User: The target is an Hpt domain-containing protein from Rhabdonatronobacter sediminivivens, and the binder is a nanobody.

Target sequence: METSGNHSDEPGFCRESLEEFVSVMGEARASEWLDALAERLSSAFEDRNGDPSEIRNMAHSTVSRAGTLGFMELANRCAKLEQAITRRRNYVEELEDVRDEARRVMNVLSRLRVDLKREMRPDDD

Starting nanobody: EVQLVESGGGLVQTGDSLRLSCAASGSTSLVSQEAWFRQAPGKQRELVARVNILGSTKYADFAKVRFTISRDTAKQTVYLQMSSLRPEDTAVYYCAVRGFGANYWGQGTQVTVSS

The two are predicted to dock like this:
Amino acid sequence: METSGNHSDEPGFCRESLEEFVSVMGEARASEWLDALAERLSSAFEDRNGDPSEIRNMAHSTVSRAGTLGFMELANRCAKLEQAITRRRNYVEELEDVRDEARRVMNVLSRLRVDLKREMRPDDD
Amino acid sequence: EVQLVESGGGLVQTGDSLRLSCAASGSTSLVSQEAWFRQAPGKQRELVARVNILGSTKYADFAKVRFTISRDTAKQTVYLQMSSLRPEDTAVYYCAVRGFGANYWGQGTQVTVSS
């Protein structure tokens, strides 16, 4: 686990991955995928006592999309959560790790959405 | 916090090309928009070009054919490639970025195009 280098300005986010996705799929598709990720995270992983099979499915479906959009730490944590459930291990810690990172990612997505709607004005300071 | 340093300005002749660079440092991974503005003597500052994190670009009418904005994320640098320069392009060119609800501006670089 080489994520301890938290002196980068947004740990667990790879801007280059998002830009690569956009170069292939276009801006509209990237915007759709970012919105879909935000919507999923707003309701996912909330029930600590929920059905393990449903939690595993949510983790599984999040790995690929989050990673493709550049949210590498979220993808990594979801993969670990999925694996813990698949191996029938205690997964309380992995679930909390995913919940923590999901909240961070939701925060990032919300701020990005606001910024993208605001045009920079020539007289802004 | 983002700090911006422009470079590449100077005195050139009509018809020349010039590439402006804007090196960004600080918290840049979530910079959502990058832009170039210019201000000619006695005129209001005006947009030249902008690009956002999703790759969408916008150009002022005077720039659409002759100027290109681009980004090298690995170098944290935004460029403005200017070609077919004219005396009316004479201005101070400013780099600007938007991130986390705030706008950051460079100090500007002078471009002077002689006849």

Where does the nanobody sit?

Model: It covers helical stretches around target R15 and D115, along with neighboring loops. All structures and binding outcomes here are computed predictions, with nothing measured in an assay. Numbering runs sequentially along each chain, without an antibody scheme.

User: What happens with L30I and V31E in the binder's CDR1?

Model: L30 rests against target E10, F13 and V108, while V31 hydrogen-bonds through its backbone to target R15. The design ranks about level with the start, which stays the running best. I30 keeps F13 and V108, and E31 keeps the backbone bond and reaches target H7, so the essentials seem preserved.

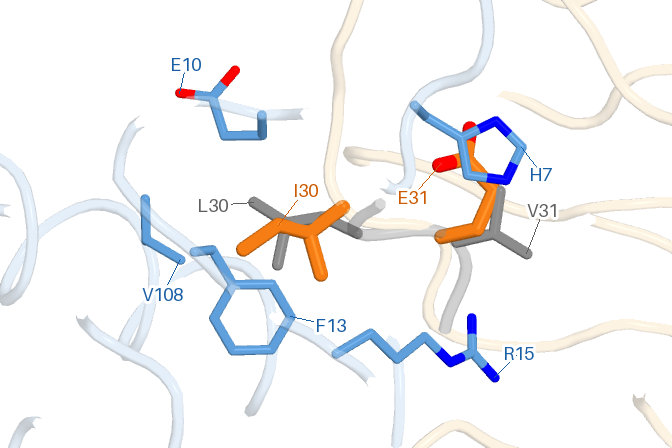
L30I and V31E near target F13, R15 and V108, with old side chains gray, new ones orange and target residues blue. Throughout, dashed lines are the polar contacts of just the one model drawn; the discussion ignores those that don't recur across predictions.

User: And S29A with Q33V, in the same loop?

Model: S29 hydrogen-bonds to target D9 and R15; Q33 bonds to the target backbone at D115 and R118 and touches M120. Predicted affinity is higher, making this the running best. A29 keeps the R15 bond and meets target E10, V33 lies against M120, and binder R98 takes over the bonds to D115 and R118. That handover may help, but neither change can be credited alone.

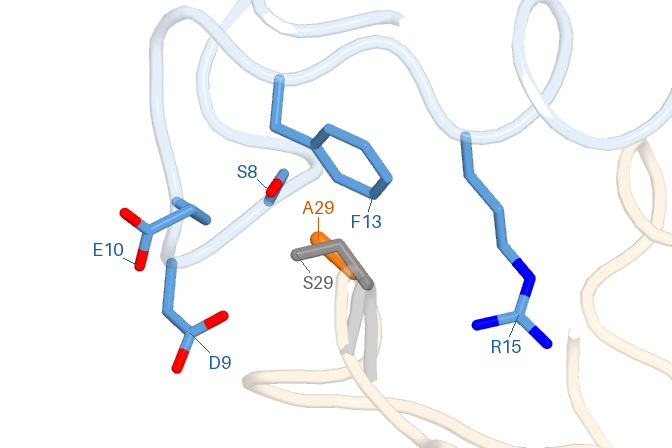
S29A beside target D9, E10 and R15.

User: What about R98L in CDR3?

Model: Besides those backbone bonds, R98 contacts target M120 and forms a salt bridge with target D124. The design scores far below the running best. No reliable binding arrangement emerges, perhaps because leucine's side chain cannot supply those polar links.

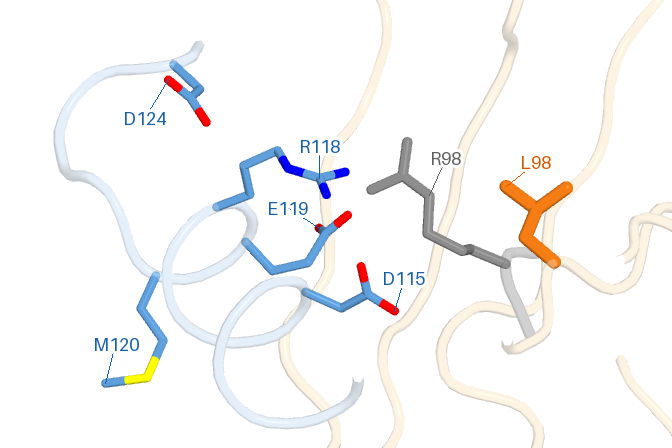
R98L among target D115, R118, M120 and D124.

User: How does N52Y in CDR2 fare?

Model: N52 sits against target L116. With tyrosine, the design ranks far worse and cannot be placed with confidence. The ring may be too bulky, though there are no contacts to confirm that.

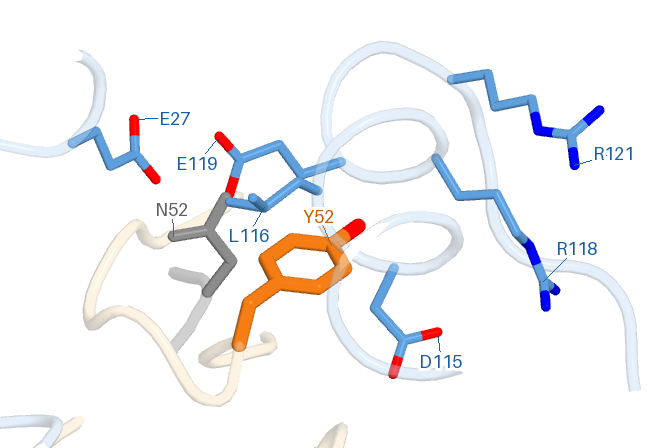
N52Y near target L116 and E119.

User: And nearby L54P?

Model: L54 touches target E27, S31, L34 and L116. Predicted affinity is much lower, and the binder's position becomes uncertain. Proline plausibly gives up leucine's reach while constraining the loop.

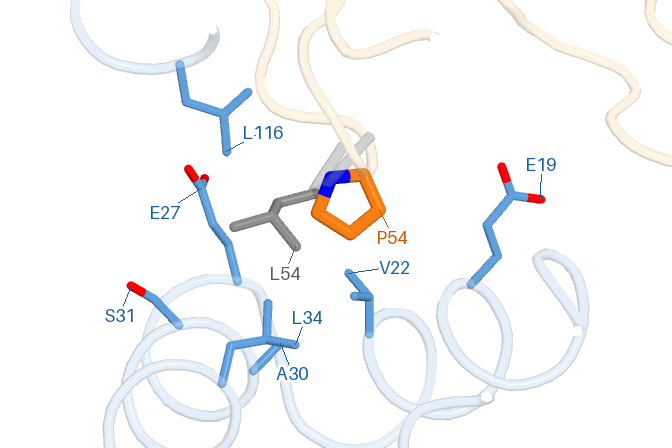
L54P overlaid on the earlier design's pose, with target E27, S31, L34 and L116.

User: What does G99Q do in CDR3?

Model: G99 only grazes target D115. This design is superior by the score, so G99Q is carried forward. Q99 also makes little contact. Elsewhere, binder A29 gains target F13, binder R71 gains packing against target R15, and binder L54 loses target L34. These shifts do not clearly explain the gain.

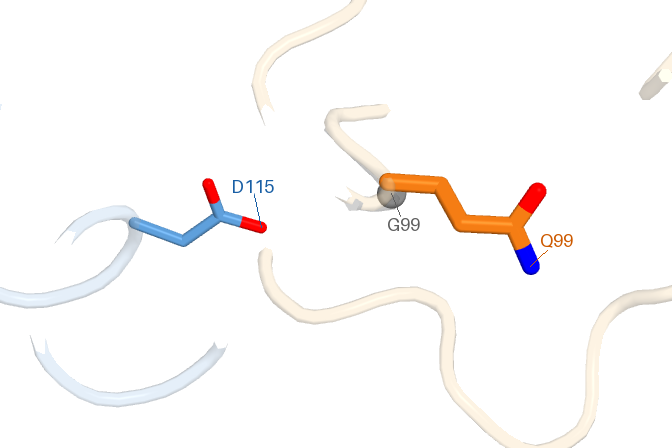
G99Q beside target D115.

User: How about S32A in CDR1?

Model: S32 touches target D115 and hydrogen-bonds to it. The design scores above the running best and replaces it. A32 gives up the bond but contacts both D115 and target L116, suggesting that a small nonpolar group suits this helix surface.

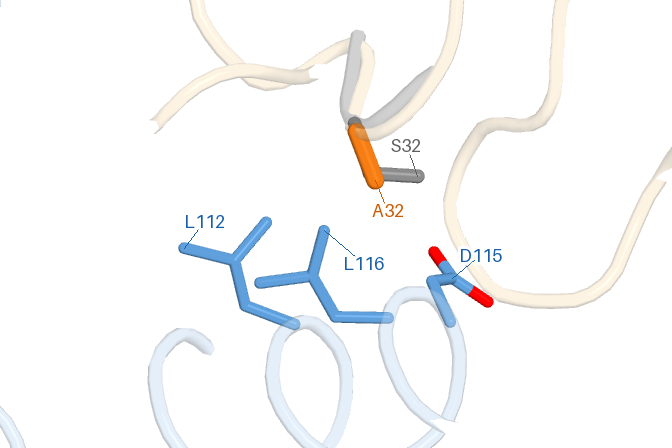
S32A with target L112, D115 and L116.

User: What does R98L do on this background?

Model: R98 still bonds to the target backbone at D115 and R118, touches M120 and pairs with D124. The design ranks far worse, again without a dependable placement. The intervening changes apparently do not make arginine dispensable.

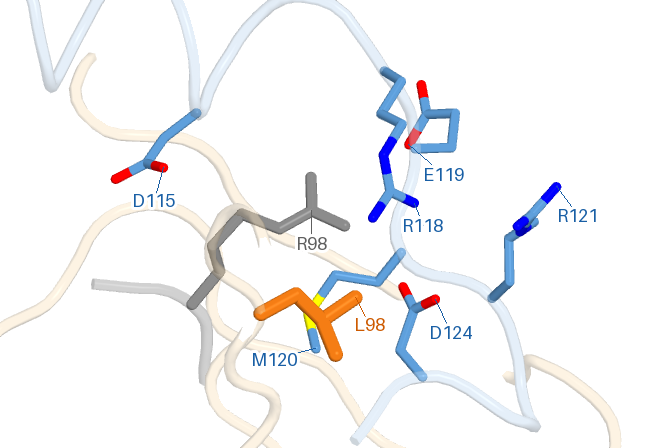
R98L overlaid on the earlier design's pose, with target D115, R118 and D124.

User: And S56T in CDR2?

Model: S56 hydrogen-bonds to target E27. The design is inferior by the score. T56 keeps the bond, but binder L54 loses E27 and binder A32 loses target L116. The extra methyl may disturb the surrounding fit.

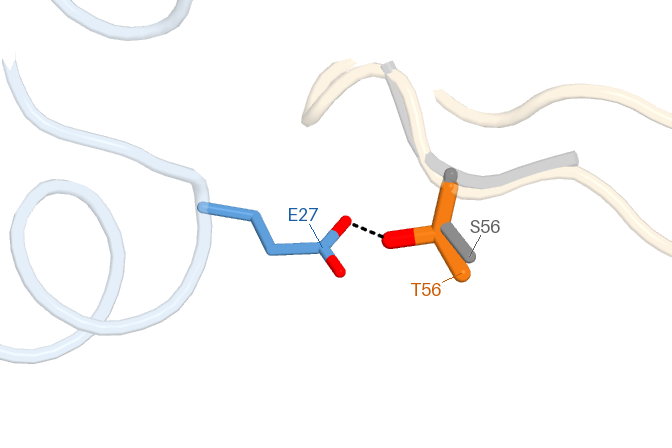
S56T beside target E27.

User: What if L30F and R98L come together?

Model: L30 contacts target E10, F13 and V108, while R98 links target D115, R118, M120 and D124. Predicted affinity is lower than for the running best. F30 leaves E10 and adds target F71 and L112; L98 retains packing but no polar bonds. The drop is smaller than with R98L alone, so the ring's hydrophobic contacts may partly compensate.

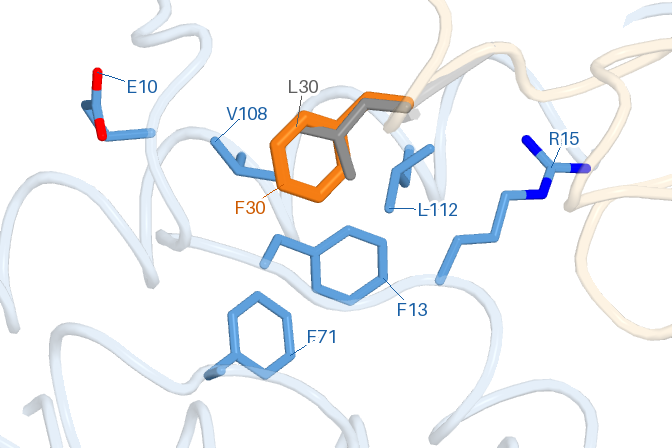
L30F among target F13, F71, V108 and L112.

User: How does R98P compare?

Model: It replaces the same arginine, with its backbone bonds and its bridge to target D124. The design scores far below the running best. P98 touches only target M120. Losing the polar links probably hurts, and proline may also distort CDR3.

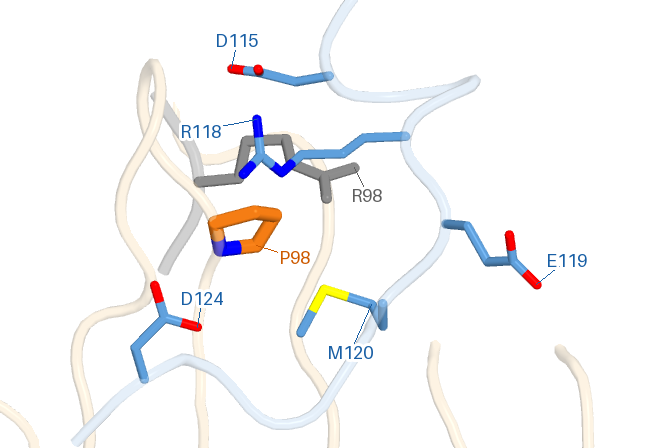
R98P with target D115, M120 and D124.

User: What about R50G in CDR2?

Model: R50 forms a salt bridge with target E119. Predicted affinity is much lower. G50 makes no lasting contact, and although binder K58 pairs with E119 instead, it seems a poor substitute. Glycine may also loosen the binder's backbone.

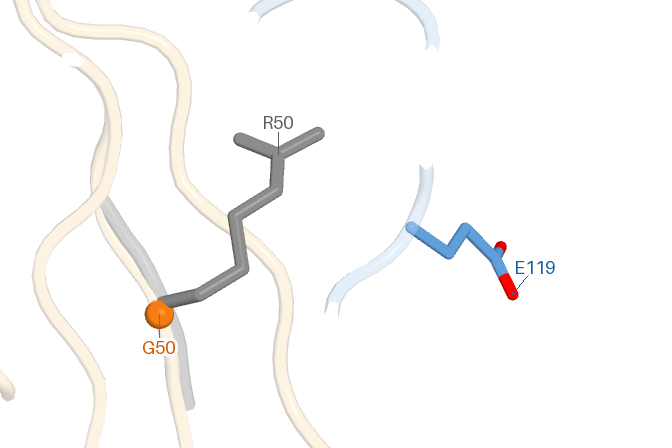
R50G near target E119.

User: And L30R with A32E?

Model: L30 lies against target E10, F13 and V108, and A32 against target D115 and L116. The design is far inferior by the score, with no trustworthy arrangement to inspect. A charge in the hydrophobic patch or an acid beside D115 could be responsible, but the effects cannot be separated.

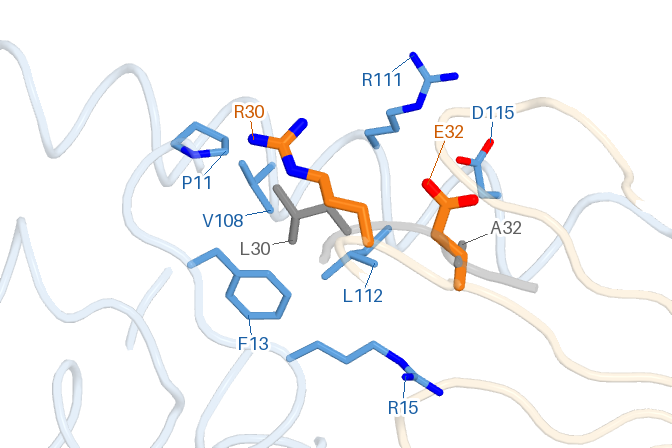
L30R and A32E near target F13, V108, L112 and D115.

User: What comes of V31A with A32T?

Model: V31 bonds through its backbone to target R15, and A32 touches target D115 and L116. This design ranks worse. A31 keeps its bond, while T32 hydrogen-bonds to D115 and trades L116 for target L112. That echoes serine and fits a preference for alanine, though V31A may contribute.

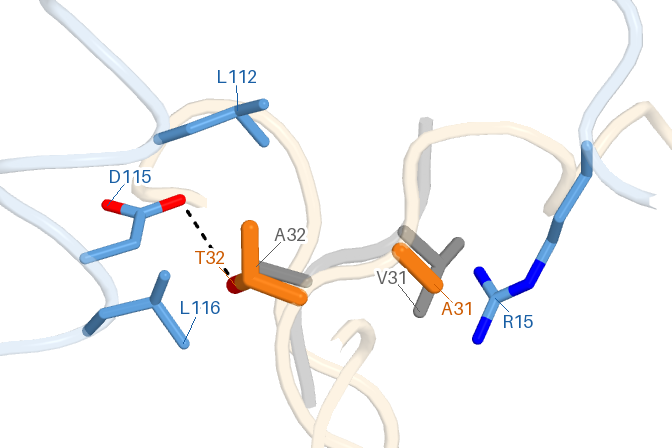
V31A and A32T with target R15, L112, D115 and L116.

User: How about L30Y?

Model: L30 contacts target E10, F13 and V108. Predicted affinity is essentially unchanged, so leucine stays. Y30 keeps those partners and adds a hydrogen bond to target R104. Losses elsewhere, such as binder A29 leaving F13, may offset it.

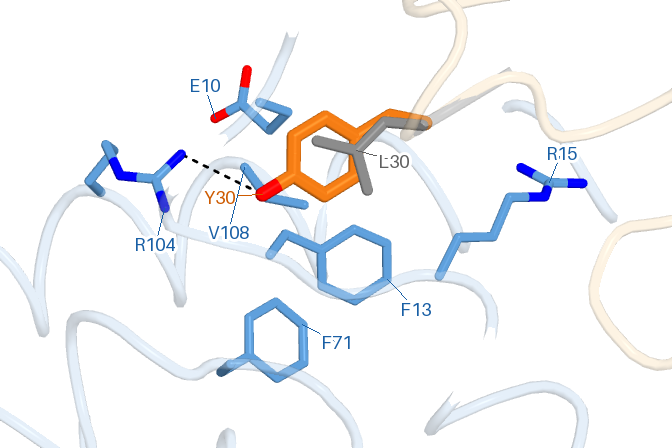
L30Y among target F13, R104 and V108.

User: And R98Q?

Model: R98 bonds to the target backbone at D115 and R118 and bridges to D124. The design scores below the running best. Q98 touches target D115 and M120 without those bonds, and binder R50 loses target E119. Polarity alone appears insufficient without arginine's length and charge.

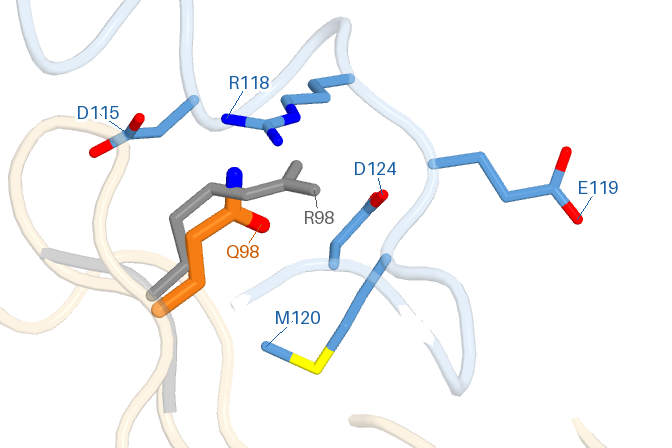
R98Q with target D115, E119, M120 and D124.

User: What does L30P do?

Model: It replaces the leucine resting on target E10, F13 and V108. The design ranks worse. P30 still finds target F13, V108 and L112, but binder A29 and V31 lose their backbone bonds to target R15, suggesting that proline bends the loop out of register.

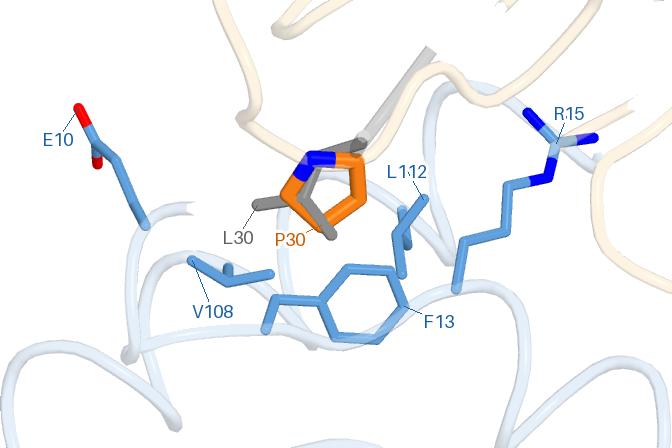
L30P near target F13, R15, V108 and L112.

User: Which design is best overall?

Model: The one carrying S29A, S32A, Q33V and G99Q ranks far better than the start, and its interface is predicted with confidence.

Final nanobody: EVQLVESGGGLVQTGDSLRLSCAASGSTALVAVEAWFRQAPGKQRELVARVNILGSTKYADFAKVRFTISRDTAKQTVYLQMSSLRPEDTAVYYCAVRQFGANYWGQGTQVTVSS

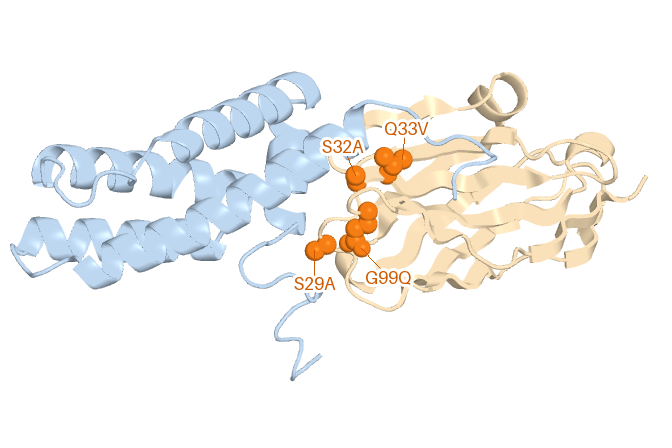
The whole final complex, with the target pale blue, the binder pale orange and side chains that differ from the start as orange spheres.

User: What does this target want from a binder?

Model: The predictions favor arginine at binder positions 98 and 50. R98 reaches the target backbone at D115 and R118 and the charge of D124, while R50 pairs with target E119. Every replacement tried at either position lowers predicted affinity.

In CDR1, they favor a sizeable, largely hydrophobic residue at 30 against target F13 and V108, with tyrosine doing about as well as leucine, and a backbone positioned to bond to target R15. Alanine suits binder position 32, beside target D115 and L116. Binder A29 and V33 are supported only as a pair, and Q99 helps for no evident reason. In CDR2, the predictions favor keeping N52 and L54 against target L116, and S56 beside target E27.

They disfavor proline at binder positions 30, 54 and 98, tyrosine at 52, and the charged combination of R30 and E32. An added hydrogen bond does not by itself raise predicted affinity, so it needs weighing against the packing lost around it.